Scientist: The target is an Lrp/AsnC family transcriptional regulator from Myxococcia, possibly just one domain of it: MAQRSYVLAGIEGSPDRADLARLVEQLLAIDDVAFAEPLVGQFDMLITLDTQKPLETVVKRLAEVKPLCNLVPLKANPVPPRERMHRNIEKIPLKP

The starting antibody Fv, numbered sequentially along each chain, is: VH: EVHLLESGGNLVQPGGSLRLSCAASGFTFSDSRMSWVRQAPGKGLEWVSGVKDGSGHTDYADAVKGRFTITRDNSKNTLYLQMNSLRAEDTAIYYCAKGDGESSSRYAASWGQGTLVTVSS VL: DIQMTQSPSSLSASVGDRVTITCQASQDIDDDLAWYQQKPGKAPELRIYDATNLQTGVPSRFSGSGSGTDFTFTISSLQPEDIATYYCQQGYGVPKTFGPGTKVDIK

Predicted structure:
């Protein structure tokens, strides 16, 4: 079962666009990484994961990637599907 | 049932080019990671290249970087390997391989039967 | 690149014997290791993934163990159909790399 997870990260130093492109390619080479997007704001990188591994294991792997820092793992918390409006049909049993 | 069928292997001179194809069926091709693995006669397995679903990220073994290009055509359920500047050491059976999207996506869960590439002068 | 070694390079054993093959990685690869079986004249087949998990349809006499740098593949009771070359493969880094293989024969 695939687990939707994310990691927000900082980047040490002042990387230029070429440095960022190389970092994105390095992240994409990690099998657990589905996407990597540079950000403007409190964090510098959003890393989207597609993995069956425990999140802490992947964070440990990402911590090896310089110049990433300040890694903040996030786990998707999907909103339950809204219950459909079940007027009278909810009480009708399904028959073959 | 997953089915992978390679084609395009041939005899070619050093410096020549070939394009290998892998026709895929029995699974959702666009959701699967795909790779090429080769085996020189009487030798072990060597990973050549891979391409992810989604991002389309490609990676190559050092021995083939700059000479080989992996591509996928999701509309045709086909994986390709363009091989340029071929050398004698590229002589091998080339296998198309598929990762399992849920449990073994980083490994080759399904393999074709291979296509032989011979590079000799 | 992550280098993989295997031991032994070949072995012969009798039907019913326990067979053990080892694989070592040149760096910590967590549990990102697979074992493949390649019968003569055939494509390889995945048997074990993530060090310990049997691929669907694989007989229970096959098992894998280990993590980090040292991994073991075991056939608890060797059968005639197990004649093959066995390869380990790390899935941790790029390029993916295989061990050199262990040829298993029956006496």

What does the site look like?

Colleague: The structures are computed, and each substitution's effect is inferred from those predictions rather than measured. Target Asp31, in an acidic loop, forms salt bridges with heavy Arg33, heavy Arg106 and light Lys96, while heavy Lys52 hydrogen-bonds to the surrounding backbone. Target Lys53 pairs with light Asp30, Asp31 and Asp32, and light Tyr92 rests against target Arg61 on a helix.

Scientist: What does heavy Ser103Thr + light Gly91Thr do?

Colleague: It is expected to leave affinity about the same. Heavy Thr103 in CDR-H3 gains a backbone hydrogen bond to target Gln52, where serine has no stable contact. Light position 91 in CDR-L3 only grazes target Asp31 either way, and light Asp31 loses its salt bridge. Gain and loss may cancel, and the starting design remains the baseline.

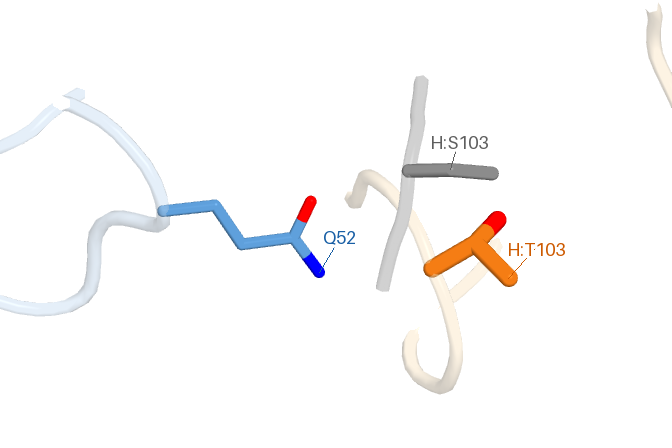
Heavy Ser103Thr near target Gln52, with the old side chain gray, the new one orange and target residues blue. Here and below, any dashes link polar atoms that lie close in one sampled model; the discussion ignores those that don't recur across predictions.

Scientist: And heavy Ser103Thr + heavy Arg106Asp?

Colleague: That variant is expected to reduce affinity. Heavy Arg106 in CDR-H3 forms salt bridges with target Asp31 and Asp32, whereas aspartate offers only a backbone hydrogen bond to the former. Putting another acid beside this loop is the likely cost, though heavy Thr103, which skims target Gln52, may contribute.

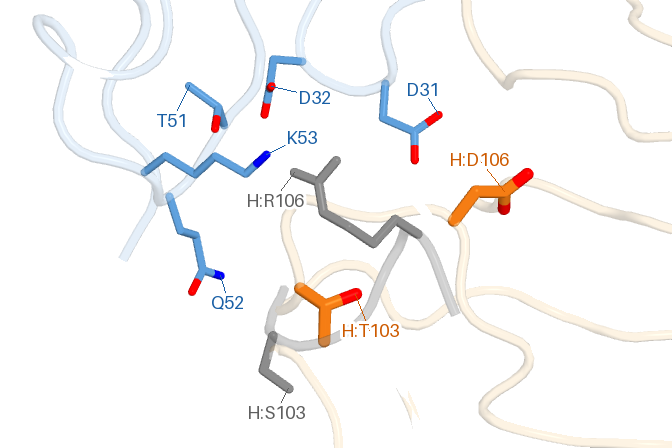
Heavy Ser103Thr + heavy Arg106Asp with target Asp31, Asp32, Gln52 and Lys53.

Scientist: What about light Asp30Glu + light Gly91Thr?

Colleague: These are expected to enhance affinity, and both enter the baseline. The longer light Glu30 in CDR-L1 keeps the salt bridge to target Lys53, although light Asp31 loses its own. Light Thr91 hardly meets the target, but neighboring Tyr92 gains a hydrogen bond to target Arg61. The benefit may therefore be indirect, and neither substitution can take sole credit.

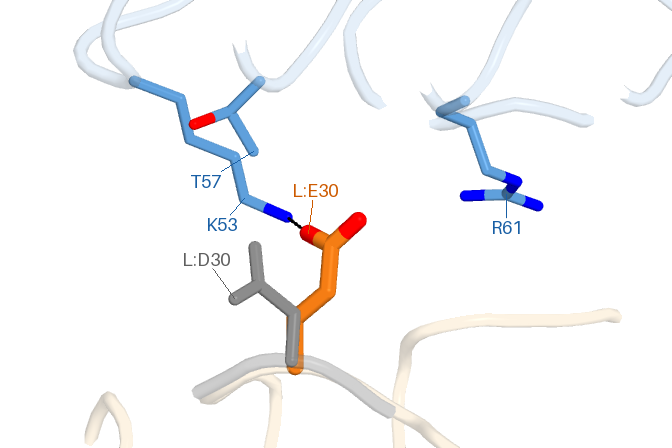
Light Asp30Glu with target Lys53, Thr57 and Arg61.

Scientist: How does light Tyr92Phe + light Lys96Asn compare?

Colleague: Expected affinity falls sharply. No reliable binding pose emerges, so only the old CDR-L3 contacts offer clues. Phenylalanine lacks the hydroxyl of light Tyr92, which hydrogen-bonds to target Arg61 and Glu64, and neutral asparagine cannot replace the salt bridge from light Lys96 to target Asp31. Either loss could matter.

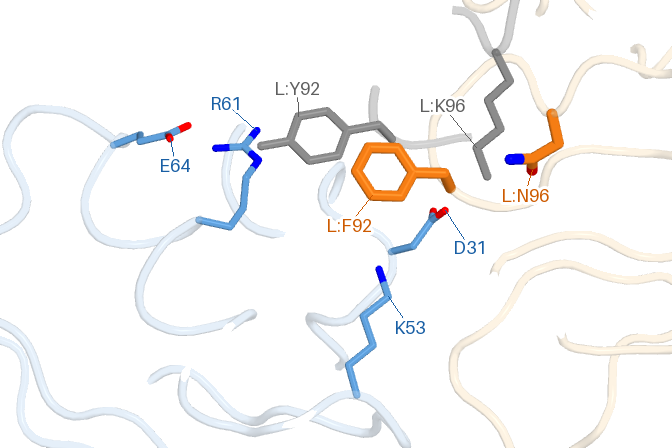
Light Tyr92Phe + light Lys96Asn with target Asp31, Arg61 and Glu64.

Scientist: And light Glu30Asp + light Tyr92Leu?

Colleague: This is also expected to reduce affinity greatly, and the pose is uncertain. Light Asp30 already reaches target Lys53 in the starting design, so suspicion falls more on leucine, which has neither a flat ring to lay against target Arg61 nor a hydroxyl.

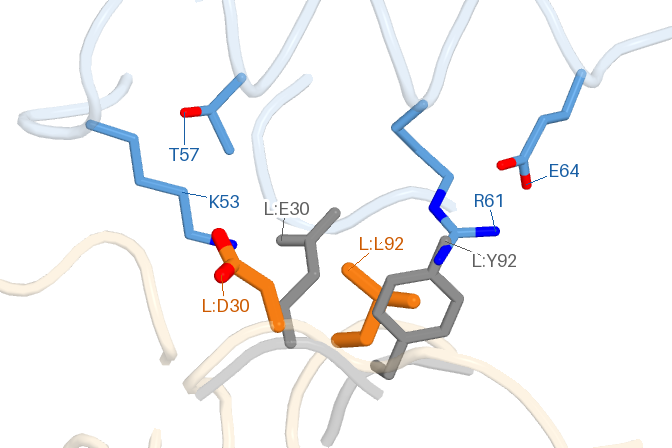
Light Glu30Asp + light Tyr92Leu with target Lys53, Arg61 and Glu64.

Scientist: What happens with light Thr91Gly + light Gly93Ser?

Colleague: Reduced affinity is expected. Light Ser93 adds only a glancing contact with target Arg61, while light Tyr92 loses its side-chain hydrogen bond to that residue. Restoring a flexible glycine at light position 91 may loosen the loop that presents the tyrosine.

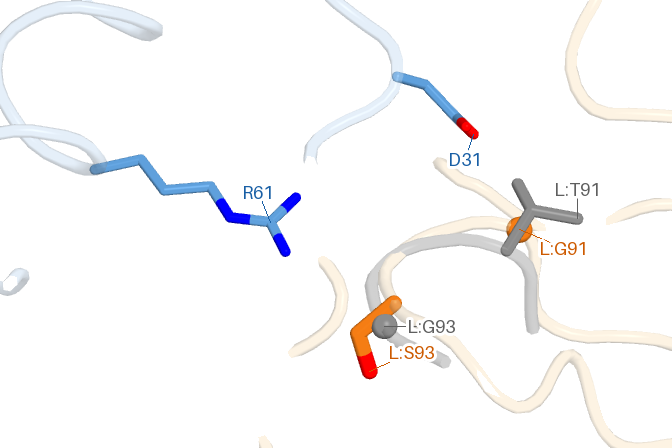
Light Thr91Gly + light Gly93Ser with target Asp31 and Arg61.

Scientist: And heavy Glu102Arg + light Thr91Gly?

Colleague: The pair is expected to reduce affinity. Heavy Glu102 in CDR-H3 makes a backbone hydrogen bond to target Gln52, but arginine finds no lasting partner. Light Tyr92 again loses its side-chain bond to target Arg61, suggesting that light Thr91 helps position it in this baseline.

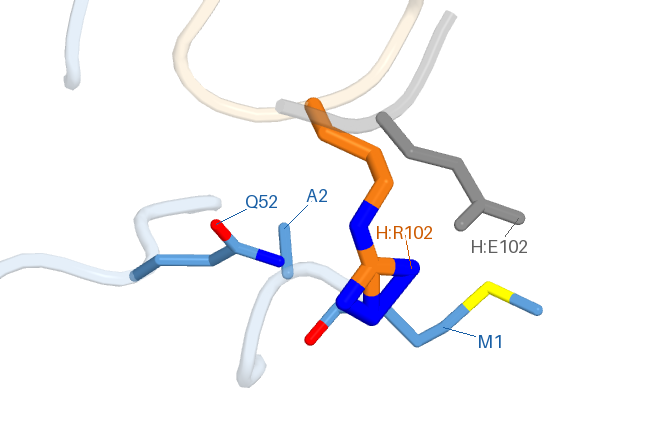
Heavy Glu102Arg with target Met1, Ala2 and Gln52.

Scientist: What about heavy Ser103Asn + heavy Arg106Ser?

Colleague: This variant is expected to enhance affinity greatly and becomes the baseline. Heavy Arg106 pairs with target Asp32 but sits near the like-charged target Lys53. Serine trades that for backbone and side-chain hydrogen bonds to target Asp31, and heavy Ser104 gains one to the backbone of target Asp50. A small neutral residue plausibly suits this mixed-charge spot better than arginine or aspartate. Heavy Asn103 has no persistent contact, but could influence the loop's shape.

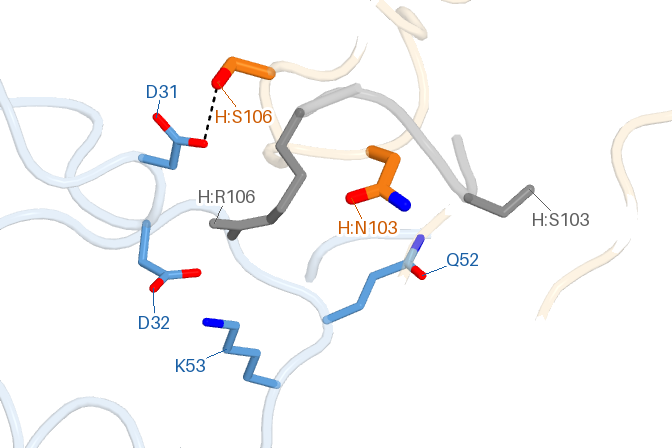
Heavy Ser103Asn + heavy Arg106Ser with target Asp31, Asp32, Gln52 and Lys53.

Scientist: How does light Asp32Tyr + light Gly93Leu fare?

Colleague: Predicted affinity drops. Light Tyr32 in CDR-L1 lies against target Asp32, Lys53 and Arg61 and hydrogen-bonds to the first, while light Leu93 adds little. However, target Lys53 loses its salt bridges from light positions 30 and 32, and heavy Ser104 and Ser106 each lose a hydrogen bond. The extra packing apparently cannot compensate.

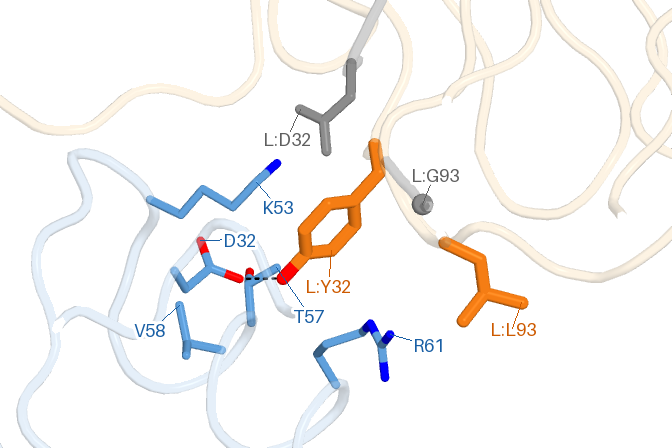
Light Asp32Tyr + light Gly93Leu with target Asp32, Lys53 and Arg61.

Scientist: And heavy Asp59Tyr + light Gly93Asp?

Colleague: A large reduction in affinity is expected. Heavy position 59 in CDR-H2 loses only a faint contact with target Ala29, and light Asp93 actually gains a salt bridge to target Arg61. Heavy Asp53 comes near target Asp50, a possible repulsion, but the contacts do not really explain so large a drop.

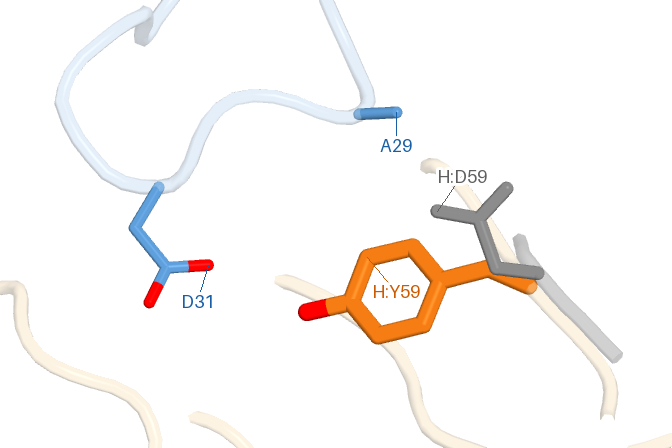
Heavy Asp59Tyr with target Ala29 and Asp31.

Scientist: What does heavy Ser104Tyr + light Thr91His do?

Colleague: Expected affinity is essentially unchanged, so the baseline stays. Heavy Tyr104 exchanges serine's hydrogen bond for packing against target Asp50 and Thr51, and light His91 turns a marginal contact with target Asp31 into a hydrogen bond. Both positions seem to have room for a ring, at least together.

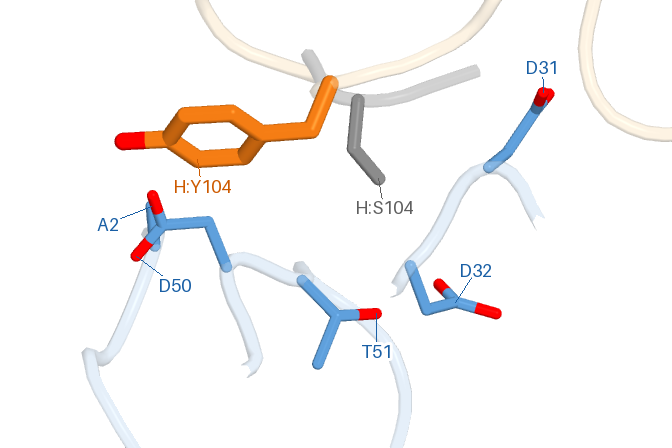
Heavy Ser104Tyr with target Asp31, Asp32, Asp50 and Thr51.

Scientist: And light Asp32Trp + light Tyr92Gln?

Colleague: Together they are expected to reduce affinity severely, leaving no dependable pose. Tryptophan removes a charge partner of target Lys53, and glutamine removes the ring that rests on target Arg61, so the light chain probably weakens its hold on both basic residues.

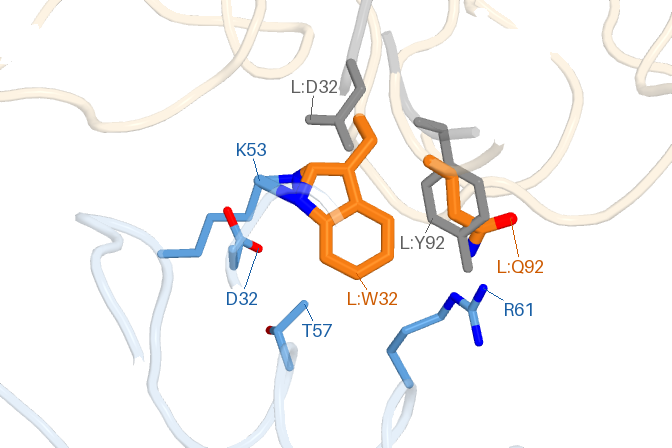
Light Asp32Trp + light Tyr92Gln with target Asp32, Lys53 and Arg61.

Scientist: What about heavy Lys52Met + heavy Glu102Trp?

Colleague: Much weaker binding is predicted, and the antibody cannot be placed reliably. Heavy Lys52 in CDR-H2 donates hydrogen bonds to the backbone of target Leu28, Ile30 and Val33, which methionine's similarly long side chain cannot do. Bulky tryptophan may also disturb the backbone bond from heavy position 102 to target Gln52.

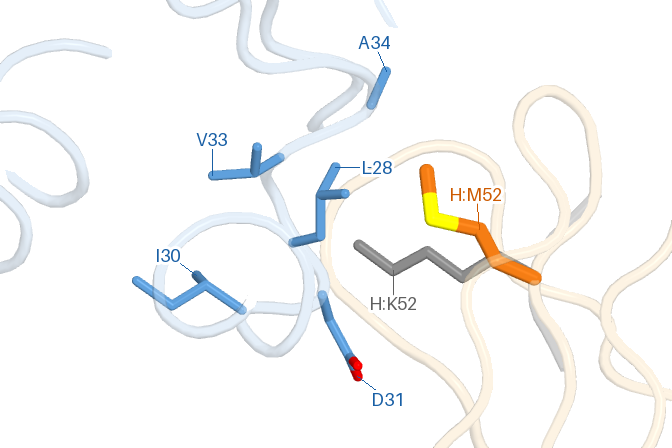
Heavy Lys52Met, overlaid on the baseline pose, with target Leu28, Ile30 and Val33.

Scientist: How about heavy Ser55Tyr + light Glu30Tyr?

Colleague: They are expected to reduce affinity substantially. Heavy Ser55 in CDR-H2 only brushes target Leu28 and Ala34, whereas tyrosine packs against target Phe35. Light Tyr30 gives up the salt bridge to target Lys53 for packing and a hydrogen bond with target Glu64. Meanwhile heavy His57 loses target Glu25, and heavy Asp53 approaches target Asp50. The rings may gain their contacts by displacing more valuable ones.

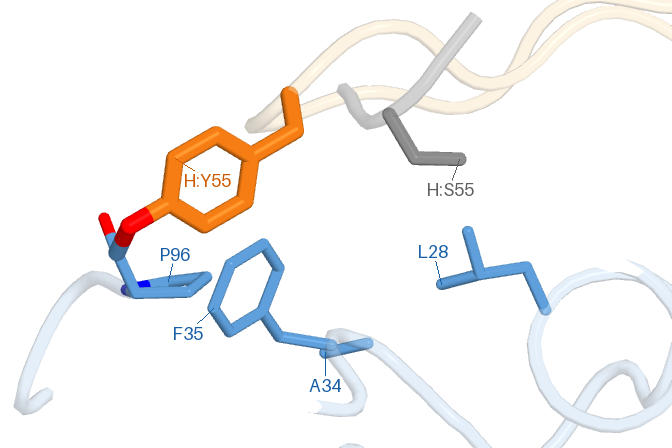
Heavy Ser55Tyr with target Leu28, Ala34 and Phe35.

Scientist: And heavy Ser106Asn + light Tyr92Met?

Colleague: Affinity is expected to fall steeply, with the pose unresolved. Asparagine may fit poorly where heavy Ser106 bonds to target Asp31, and flexible methionine may not replace the ring against target Arg61. Since other replacements of light Tyr92 accompany similar drops, asparagine's share is unclear.

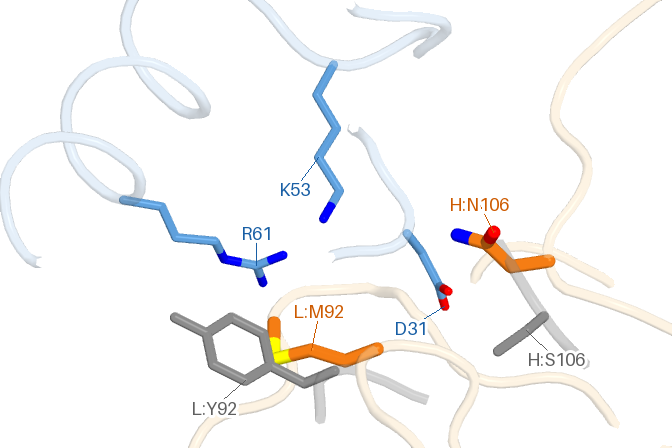
Heavy Ser106Asn + light Tyr92Met with target Asp31, Lys53 and Arg61.

Scientist: What happens with heavy Lys52Tyr + light Tyr92Trp?

Colleague: That variant is expected to reduce affinity greatly and yields no trustworthy pose. A tyrosine hydroxyl is unlikely to reproduce lysine's three bonds to the target backbone. Tryptophan remains aromatic but may be too large beside target Arg61. Their effects cannot be separated.

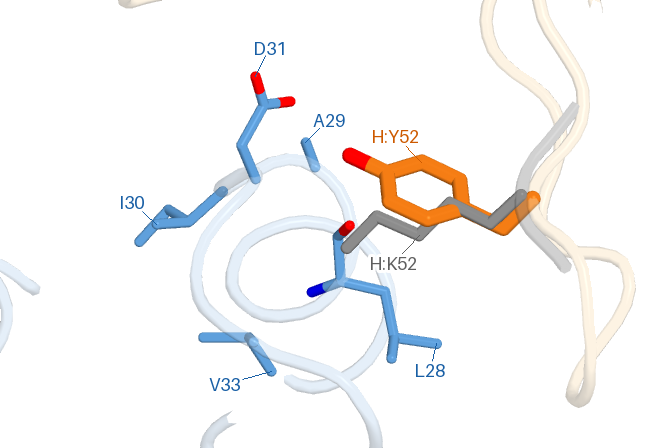
Heavy Lys52Tyr, overlaid on the baseline pose, with target Leu28, Ile30 and Val33.

Scientist: Which design comes out best?

Colleague: The one carrying heavy Ser103Asn + heavy Arg106Ser + light Asp30Glu + light Gly91Thr. Its interface is confidently modelled, and its predicted affinity is far above that of the starting design.

Its sequence is: VH: EVHLLESGGNLVQPGGSLRLSCAASGFTFSDSRMSWVRQAPGKGLEWVSGVKDGSGHTDYADAVKGRFTITRDNSKNTLYLQMNSLRAEDTAIYYCAKGDGENSSSYAASWGQGTLVTVSS VL: DIQMTQSPSSLSASVGDRVTITCQASQDIEDDLAWYQQKPGKAPELRIYDATNLQTGVPSRFSGSGSGTDFTFTISSLQPEDIATYYCQQTYGVPKTFGPGTKVDIK

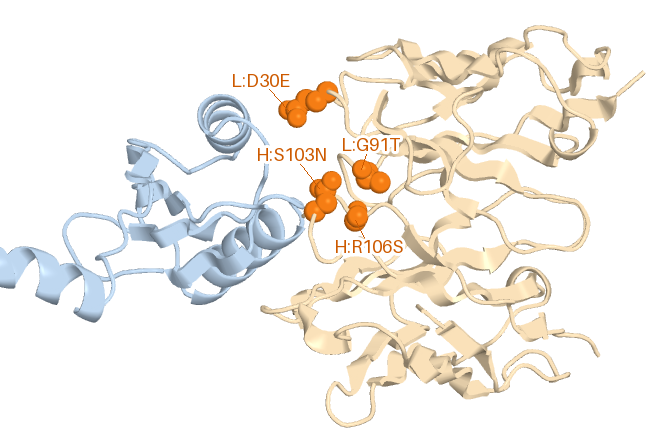
The final complex, with the target pale blue, the binder pale orange and side chains that differ from the start as orange spheres.

Scientist: So what does this target want from a binder?

Colleague: The predictions favor positive heavy Arg33 and light Lys96 around target Asp31, joined by a small, neutral hydrogen-bonding residue at heavy position 106. They favor lysine at heavy position 52 to bond to the target backbone, acids at light positions 30 and 32 for target Lys53, and tyrosine at light position 92 against target Arg61, perhaps supported by light Thr91. Heavy His57, Glu102 and Ser104 add hydrogen bonds to target Glu25, Gln52 and Asp50, respectively.

They disfavor either charge at heavy position 106, aromatics in place of those light-chain acids, and replacing heavy Lys52 or light Tyr92. Because the substitutions come in pairs, each preference is an inference, but added packing does not appear to repay the loss of the central salt bridges.